Substitutions in a nanobody designed against a carrier domain-containing protein

The target is a carrier domain-containing protein, possibly a single domain of it.

Target sequence: MSTLSNAANDPIRDYIVQEFLAGEDAEDLTDDFDLIESTVVNSLGLVRLISWISDTYGIPVDDIPLEPAAYRTLADIRDFVGRAAPAVA

Starting nanobody, numbered sequentially rather than by an antibody scheme: QVQLVESGGGLVQAGGSLRLSCAASGYTSRILVMGWYRQAPGKERELVAGIDWDGGETYYADSVKGRFTISRDNAKNTVYLQMNSLKPEDTAVYYCAAIEIGWTIKLYWGQGTQVTVSS

Here is the predicted structure of the unmutated complex.
């Protein structure tokens, strides 16, 4: 549970740091850092990331992008989540 | 096409164990990941455990770490889920999945096998 993120709330970045960088200093993890070419997110990692996104944002698996390029950077992930997540009225 | 056949589900008392099996057949040469998902009544399907093609890297959901073990027999194209110290909250339909990752991502699902853990 992400609580008390008063300065900035970045759930996607937080998940990447926690699950793929093991709490490593993420100062170099910029929005355009290539998660796939760097192997930070490998094949199993992509499956984990897709599942987490689907669960966290309520996006049905059938609506999740079916190409690895959609998960290449934090910016890419945020872009499709912003388009695909159910709207808040 | 890839076909997945699950087995090993059933009814077990809390604290007990079950071992699920999932045999893959067909064109499996492009499969990079296999895994187990589960879906309890009224809940979303969730990833429980995953394993890469070569069986070297594994992943477990926090709710099952230390209790469940995923493994693969590459010669039989079969993945296993050993479930120990079962709890009533583990009750769900368990689905085997095979994941092809290339230019596209394609998921293949088994039919599901019911696991019921009585208190």
């Amino acid at each position: 549970m992400s609580t008390l993120s008063n300065a900035a709330n970045d759930p996607i970045r937080d998940y990447i740091v926690q699950e793929f960088l093991a709490g490593e200093d993420a100062e170099d993890l910029t929005d355009d850092f290539d998660l796939i070419e760097s192997t930070v997110v490998n094949s199993l990692g992509l499956v984990r990331l897709i599942s987490w996104i689907s669960d966290t944002y309520g996006i049905p698996v059938d609506d999740i992008p079916l190409e690895p390029a959609a998960y290449r950077t934090l910016a890419d992930i945020r872009d499709f989540v912003g388009r695909a997540a159910p709207a808040v009225a | 096409q890839v076909q997945l056949v699950e087995s090993g589900g059933g009814l077990v008392q809390a604290g007990g164990s079950l071992r699920l099996s999932c045999a893959a057949s067909g064109y499996t040469s492009r499969i990079l990941v296999m895994g187990w998902y589960r879906q309890a009544p009224g809940k979303e399907r969730e990833l429980v455990a995953g394993i890469d093609w070569d069986g070297g890297e594994t992943y477990y959901a926090d709710s099952v770490k230390g209790r469940f073990t995923i493994s693969r027999d590459n010669a039989k194209n079969t993945v296993y889920l050993q479930m120990n110290s079962l709890k009533p909250e583990d009750t769900a339909v368990y689905y085997c999945a095979a994941i092809e990752i290339g230019w596209t991502i394609k998921l293949y699902w088994g039919q599901g096998t019911q696991v019921t853990v009585s208190s």

All structures and binding effects are model predictions, and experiments could show otherwise.

Round 1 applies p.Ile51Tyr, p.Tyr59Phe and p.Ile101Leu to the starting nanobody, the initial baseline. The variant is a far poorer predicted binder and is discarded. In the baseline, CDR2 Ile51 grazes target Leu44, CDR2 Tyr59 rests against target Leu44 and Arg48, and CDR3 Ile101 meets target Ser43 and Leu46. The variant cannot be placed reliably, so its contacts are unknown. Added bulk, a missing hydroxyl or altered branching could each be responsible.

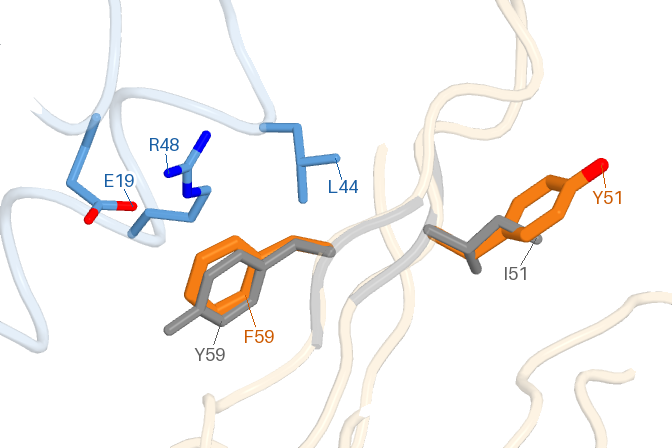
Changes p.Tyr59Phe and p.Ile51Tyr are overlaid on the baseline pose near target Glu19, Leu44 and Arg48, with old side chains gray, new ones orange and target residues blue. These views use one predicted model apiece and draw its polar contacts as dashes; only those that persist from model to model count as bonds in the text.

Round 2 combines p.Tyr59Asp, p.Ile101Met and p.Leu107Tyr. The predicted loss is large, and the baseline stands. CDR3 Leu107 has no stable contact to lose, whereas the other two changes alter interface residues. No dependable binding mode emerges. One possible cause is that a short, charged aspartate cannot cover target Leu44 as the tyrosine ring does.

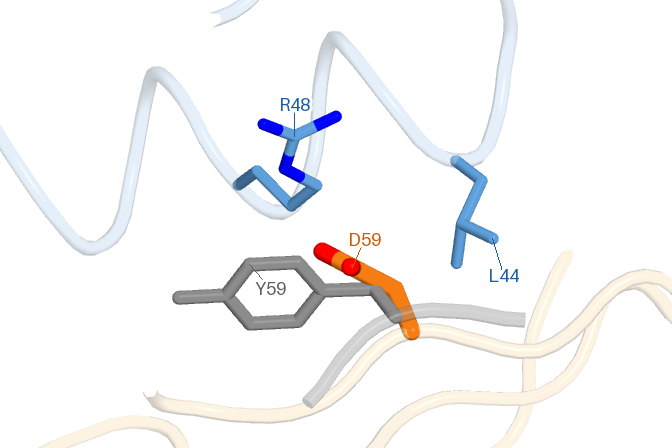
The p.Tyr59Asp change is shown with target Leu44 and Arg48.

Round 3 introduces p.Val33Met, p.Glu57Ser and p.Ile105Arg. This variant greatly underperforms in silico and is dropped. In the baseline, CDR1 Val33 sits against target Ser43, Leu44 and Val47, while CDR2 Glu57 hydrogen-bonds to target Asn42 and contacts Leu44. CDR3 Ile105 lies against target Leu46, Leu66, Glu67 and Pro68, with a backbone-to-backbone hydrogen bond to Leu66. Arginine plausibly suits that largely nonpolar patch poorly, but the variant's placement is uncertain and any of the changes could contribute.

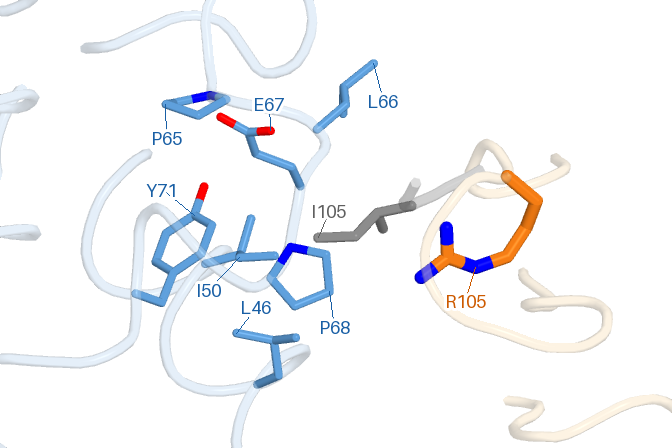
The p.Ile105Arg change is overlaid on the baseline pose beside target Leu46, Leu66, Glu67 and Pro68.

Round 4 tests p.Ile105Phe alone. It is expected to reduce affinity sharply and is not kept. Whereas isoleucine fits against target Leu46, Leu66, Glu67 and Pro68, phenylalanine yields no trustworthy complex. Both are hydrophobic, which suggests that this patch also selects for size and shape and has little room for a rigid ring.

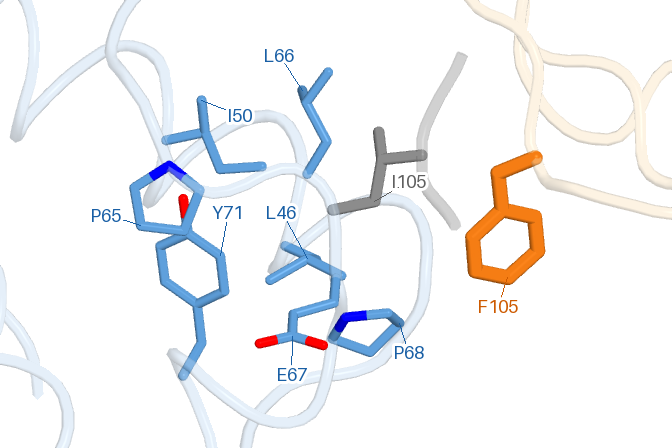
The p.Ile105Phe change is overlaid on the baseline pose among target Leu46, Ile50, Leu66 and Pro68.

Round 5 makes p.Thr58Gln, p.Ile101Tyr and p.Leu107Glu. Predicted binding is much poorer, so none is retained. CDR2 Thr58 only brushes target Leu44 and binder Leu107 has no regular partner, making Ile101 the most engaged of the replaced residues. Tyrosine may crowd its site at target Ser43 and Leu46, although there is no reliable pose to confirm this.

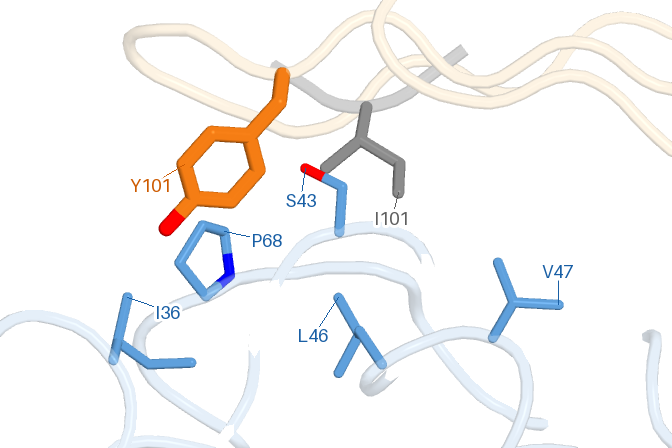
The p.Ile101Tyr change appears with target Ile36, Ser43, Leu46, Val47 and Pro68.

Round 6 brings together p.Ile31Asn, p.Trp53Glu and p.Gly56Ser. The variant outperforms the baseline in silico, and all three changes carry forward. In CDR2, Trp53 has no lasting contact, whereas Glu53 hydrogen-bonds to target Ser43. Binder positions 31 and 56 stay out of contact, and CDR1 Leu32 loses its contact with target Ser43. A carboxylate is a good acceptor for a serine hydroxyl, so the new bond is a plausible, though unisolated, source of the gain.

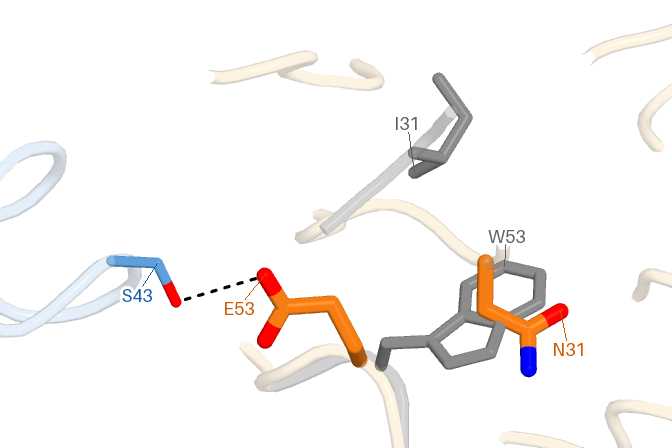
Changes p.Trp53Glu and p.Ile31Asn are shown with target Ser43.

Round 7 consists of p.Leu107Arg. The result is a better predicted binder, which becomes the baseline. Where leucine has no stable partner, this CDR3 arginine hydrogen-bonds to the backbone of target Val61, lies against Val61 and Leu66, and forms a salt bridge with Asp62. Framework Trp109 also gains contact with target Val61. Arginine probably succeeds through its reach, laying an aliphatic stem along nonpolar residues while its charged tip finds oxygen partners.

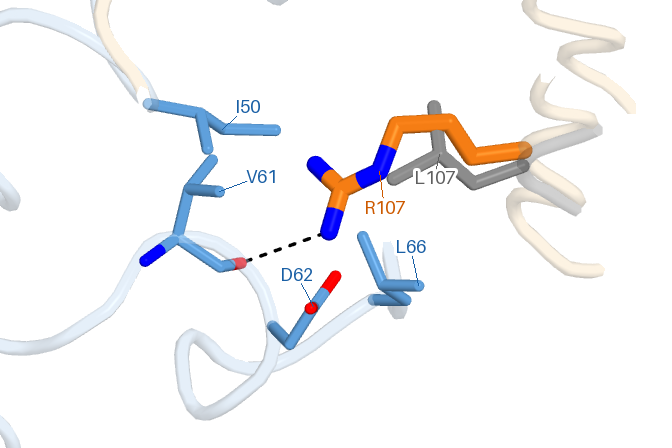
The p.Leu107Arg change is shown with target Ile50, Val61, Asp62 and Leu66.

Round 8 introduces p.Arg30Ser, p.Asp54Ser and p.Trp103Pro. Predicted binding is essentially unchanged, and the baseline is retained. Binder positions 30 and 54 make no persistent contact before or after, and CDR3 position 103 only skims target Pro68 as either residue. These side chains appear to contribute little to the interface.

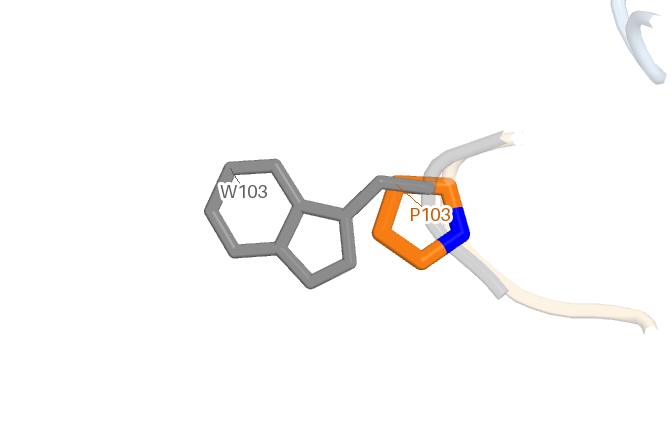
The p.Trp103Pro change is shown, with no target residue near enough to draw.

Round 9 combines p.Leu32Phe, p.Asp54Ser and p.Glu100Tyr. Together they are expected to enhance affinity, and all enter the baseline. The positions lie in CDR1, CDR2 and CDR3, respectively, and none engages the target steadily in either form. The contacts do not explain the gain, and no single change can take the credit.

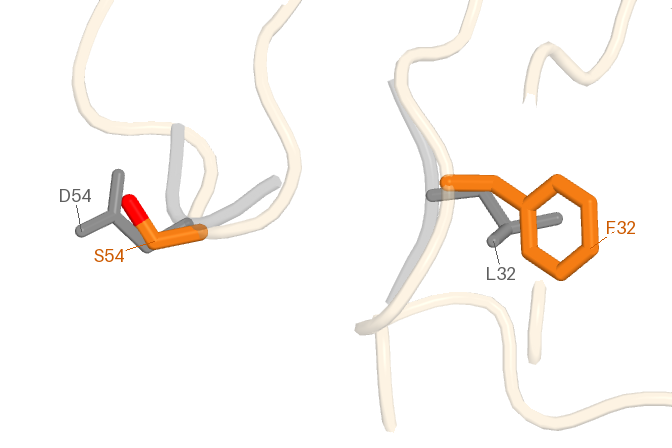
Changes p.Leu32Phe and p.Asp54Ser are shown, with no target residue within drawing range.

Round 10 applies p.Glu57Ser, p.Tyr59Asn and p.Trp103Val. They give a predicted loss and are set aside. Binder Ser57 lacks the hydrogen bond from glutamate to target Asn42 and now only grazes Leu44. Binder Asn59 still meets target Leu44 and Arg48, and Val103 remains marginal to target Pro68. The shorter reach of serine is a likely contributor, and asparagine may also offer less nonpolar surface than tyrosine.

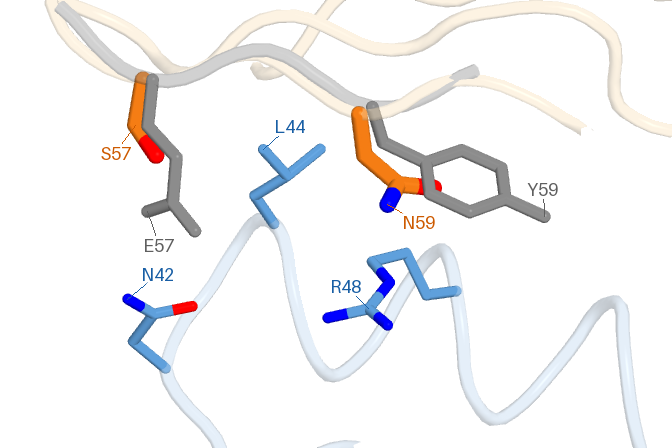
Changes p.Tyr59Asn and p.Glu57Ser appear with target Asn42, Leu44 and Arg48.

Round 11 examines p.Trp103Pro by itself. The variant roughly matches the baseline in silico and is not adopted. Proline, like tryptophan, makes only glancing contact with target Pro68. Tolerance of so different a residue suggests that the indole ring is dispensable here.

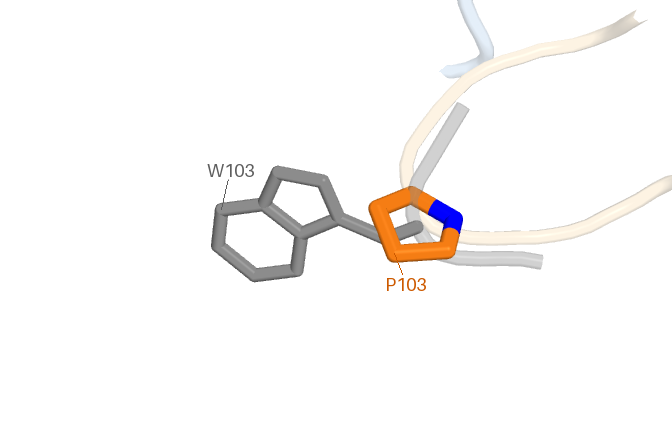
A close-up shows p.Trp103Pro, with no target residue close enough to include.

Round 12 makes p.Thr58Ile, p.Ile99Val and p.Ile105Val. The variant is a poorer predicted binder, leaving the baseline in place. Binder Val105 keeps target Leu66 but loses Leu46, Glu67 and Pro68. CDR3 Val99 retains target Val47 and adds Leu66, while binder position 58 still only brushes target Leu44. Framework Glu44 and Trp109 gain contacts with target Pro60 and Asp62, respectively. These additions seemingly fail to offset the reduced packing of the shorter side chain at 105.

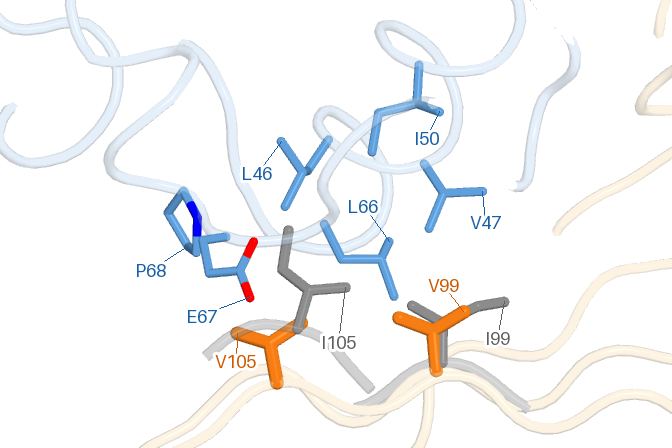
Changes p.Ile105Val and p.Ile99Val are shown with target Leu46, Val47, Leu66, Glu67 and Pro68.

Round 13 tests p.Ile99Thr. No appreciable change in affinity is predicted, and the baseline keeps isoleucine. Threonine preserves the contact with target Val47, and framework Leu47 gains one with target Arg48. Like isoleucine, threonine is beta-branched and carries a methyl group, which may be all this contact requires.

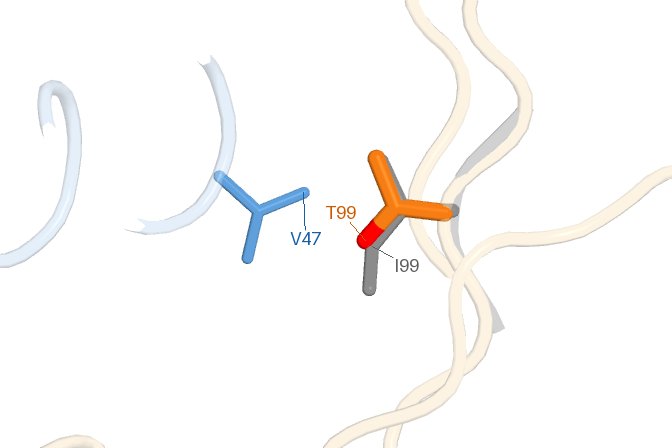
The p.Ile99Thr change is shown beside target Val47.

Round 14 introduces p.Arg30Ser, p.Met34Leu and p.Trp103Glu. The combination is about neutral in silico and is not carried forward. CDR1 positions 30 and 34 remain without stable contacts, and binder Glu103 stays at the fringe of target Pro68. Framework Trp109 loses its contact with target Val61, which hints that this contact is secondary.

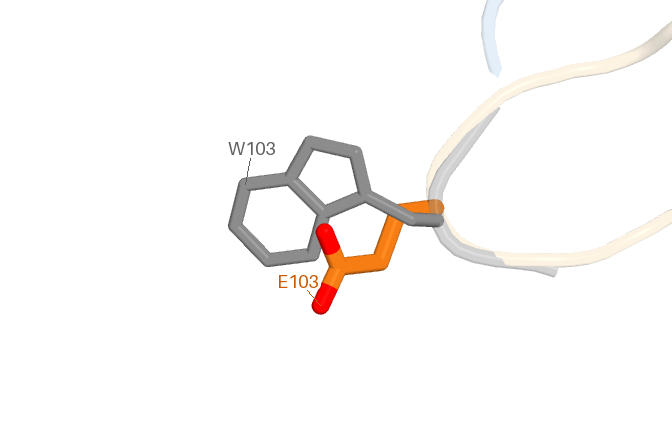
The p.Trp103Glu change is shown, with target residues too distant to draw.

Round 15 combines p.Glu53Asn, p.Thr104Met and p.Ile105Tyr. A large predicted loss follows, and the baseline stands. Binder Asn53 lacks the hydrogen bond to target Ser43, and CDR3 Met104 gives up threonine's faint contacts with target Leu66 and Pro68. Binder Tyr105 retains target Leu46, Leu66 and Pro68 but not Glu67, while framework Trp109 gains target Asp62. Both the missing bond and the ring at 105 may matter, the latter in keeping with round 4.

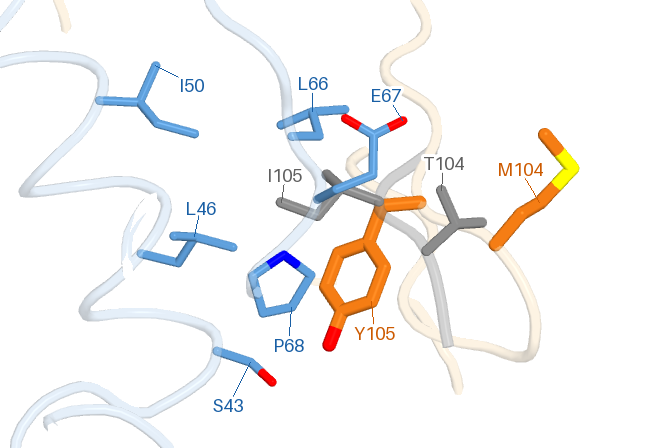
Changes p.Ile105Tyr and p.Thr104Met appear with target Ser43, Leu46, Leu66, Glu67 and Pro68.

Round 16 tests p.Asp52Trp. It underperforms the baseline by a wide margin in silico and is rejected. CDR2 Asp52 only just reaches target Leu44, and with tryptophan no credible placement is found. The bulky ring may collide with the target helix or reshape CDR2, so a light contact need not mean spare room.

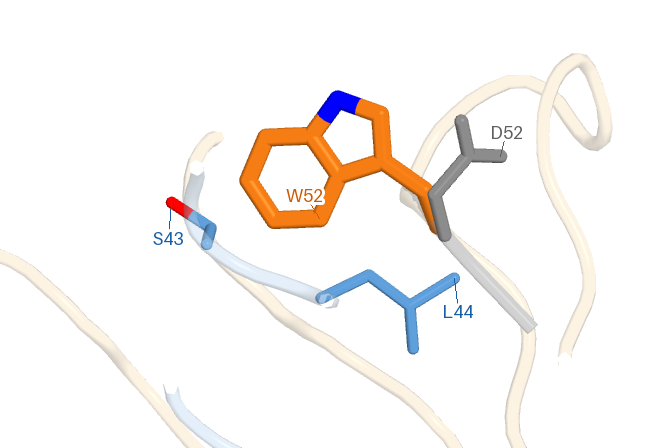
The p.Asp52Trp change is shown with target Ser43 and Leu44.

The best design is the baseline from round 9, carrying p.Ile31Asn, p.Leu32Phe, p.Trp53Glu, p.Asp54Ser, p.Gly56Ser, p.Glu100Tyr and p.Leu107Arg. It is a far better predicted binder than the starting nanobody, and its interface is modelled with moderate confidence.

Final sequence: QVQLVESGGGLVQAGGSLRLSCAASGYTSRNFVMGWYRQAPGKERELVAGIDESGSETYYADSVKGRFTISRDNAKNTVYLQMNSLKPEDTAVYYCAAIYIGWTIKRYWGQGTQVTVSS

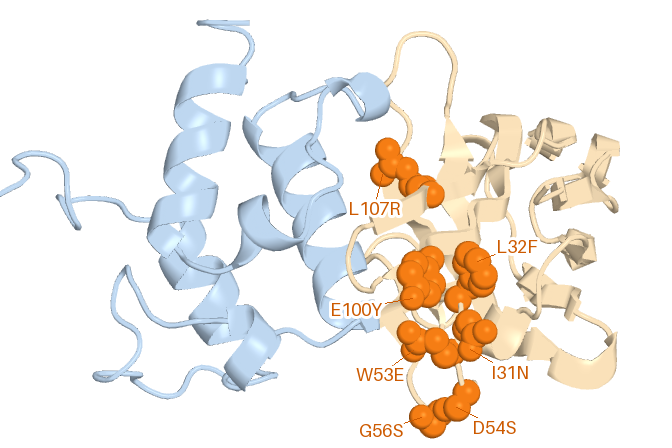
The whole final complex shows the target in pale blue and the binder in pale orange, with side chains that differ from the start as orange spheres.

Against this target, the predictions favor a closely fitted nonpolar core supported by polar side chains with enough reach to form hydrogen bonds. Binder Val33, Tyr59, Ile99 and Ile101 cover the target helix from Ser43 to Arg48, and framework Leu47 meets target Ser51. Binder Ile105 bridges target Leu46 and the Leu66 to Pro68 segment, where a medium-sized aliphatic residue appears best. Glutamates at binder positions 53 and 57 reach target Ser43 and Asn42, respectively. Arginine at 107, the only gain isolated to one change, bonds to the backbone of target Val61 and lies against Leu66, although its salt bridge to Asp62 does not persist in the final model.

The predictions tolerate threonine at binder position 99 and proline at 103. They disfavor phenylalanine at 105 and tryptophan at 52, each tested alone. Less certainly, because the evidence comes from combined changes, they argue against other replacements of binder Ile105, against shortening Glu53 or Glu57, and against altering Val33, Tyr59 or Ile101.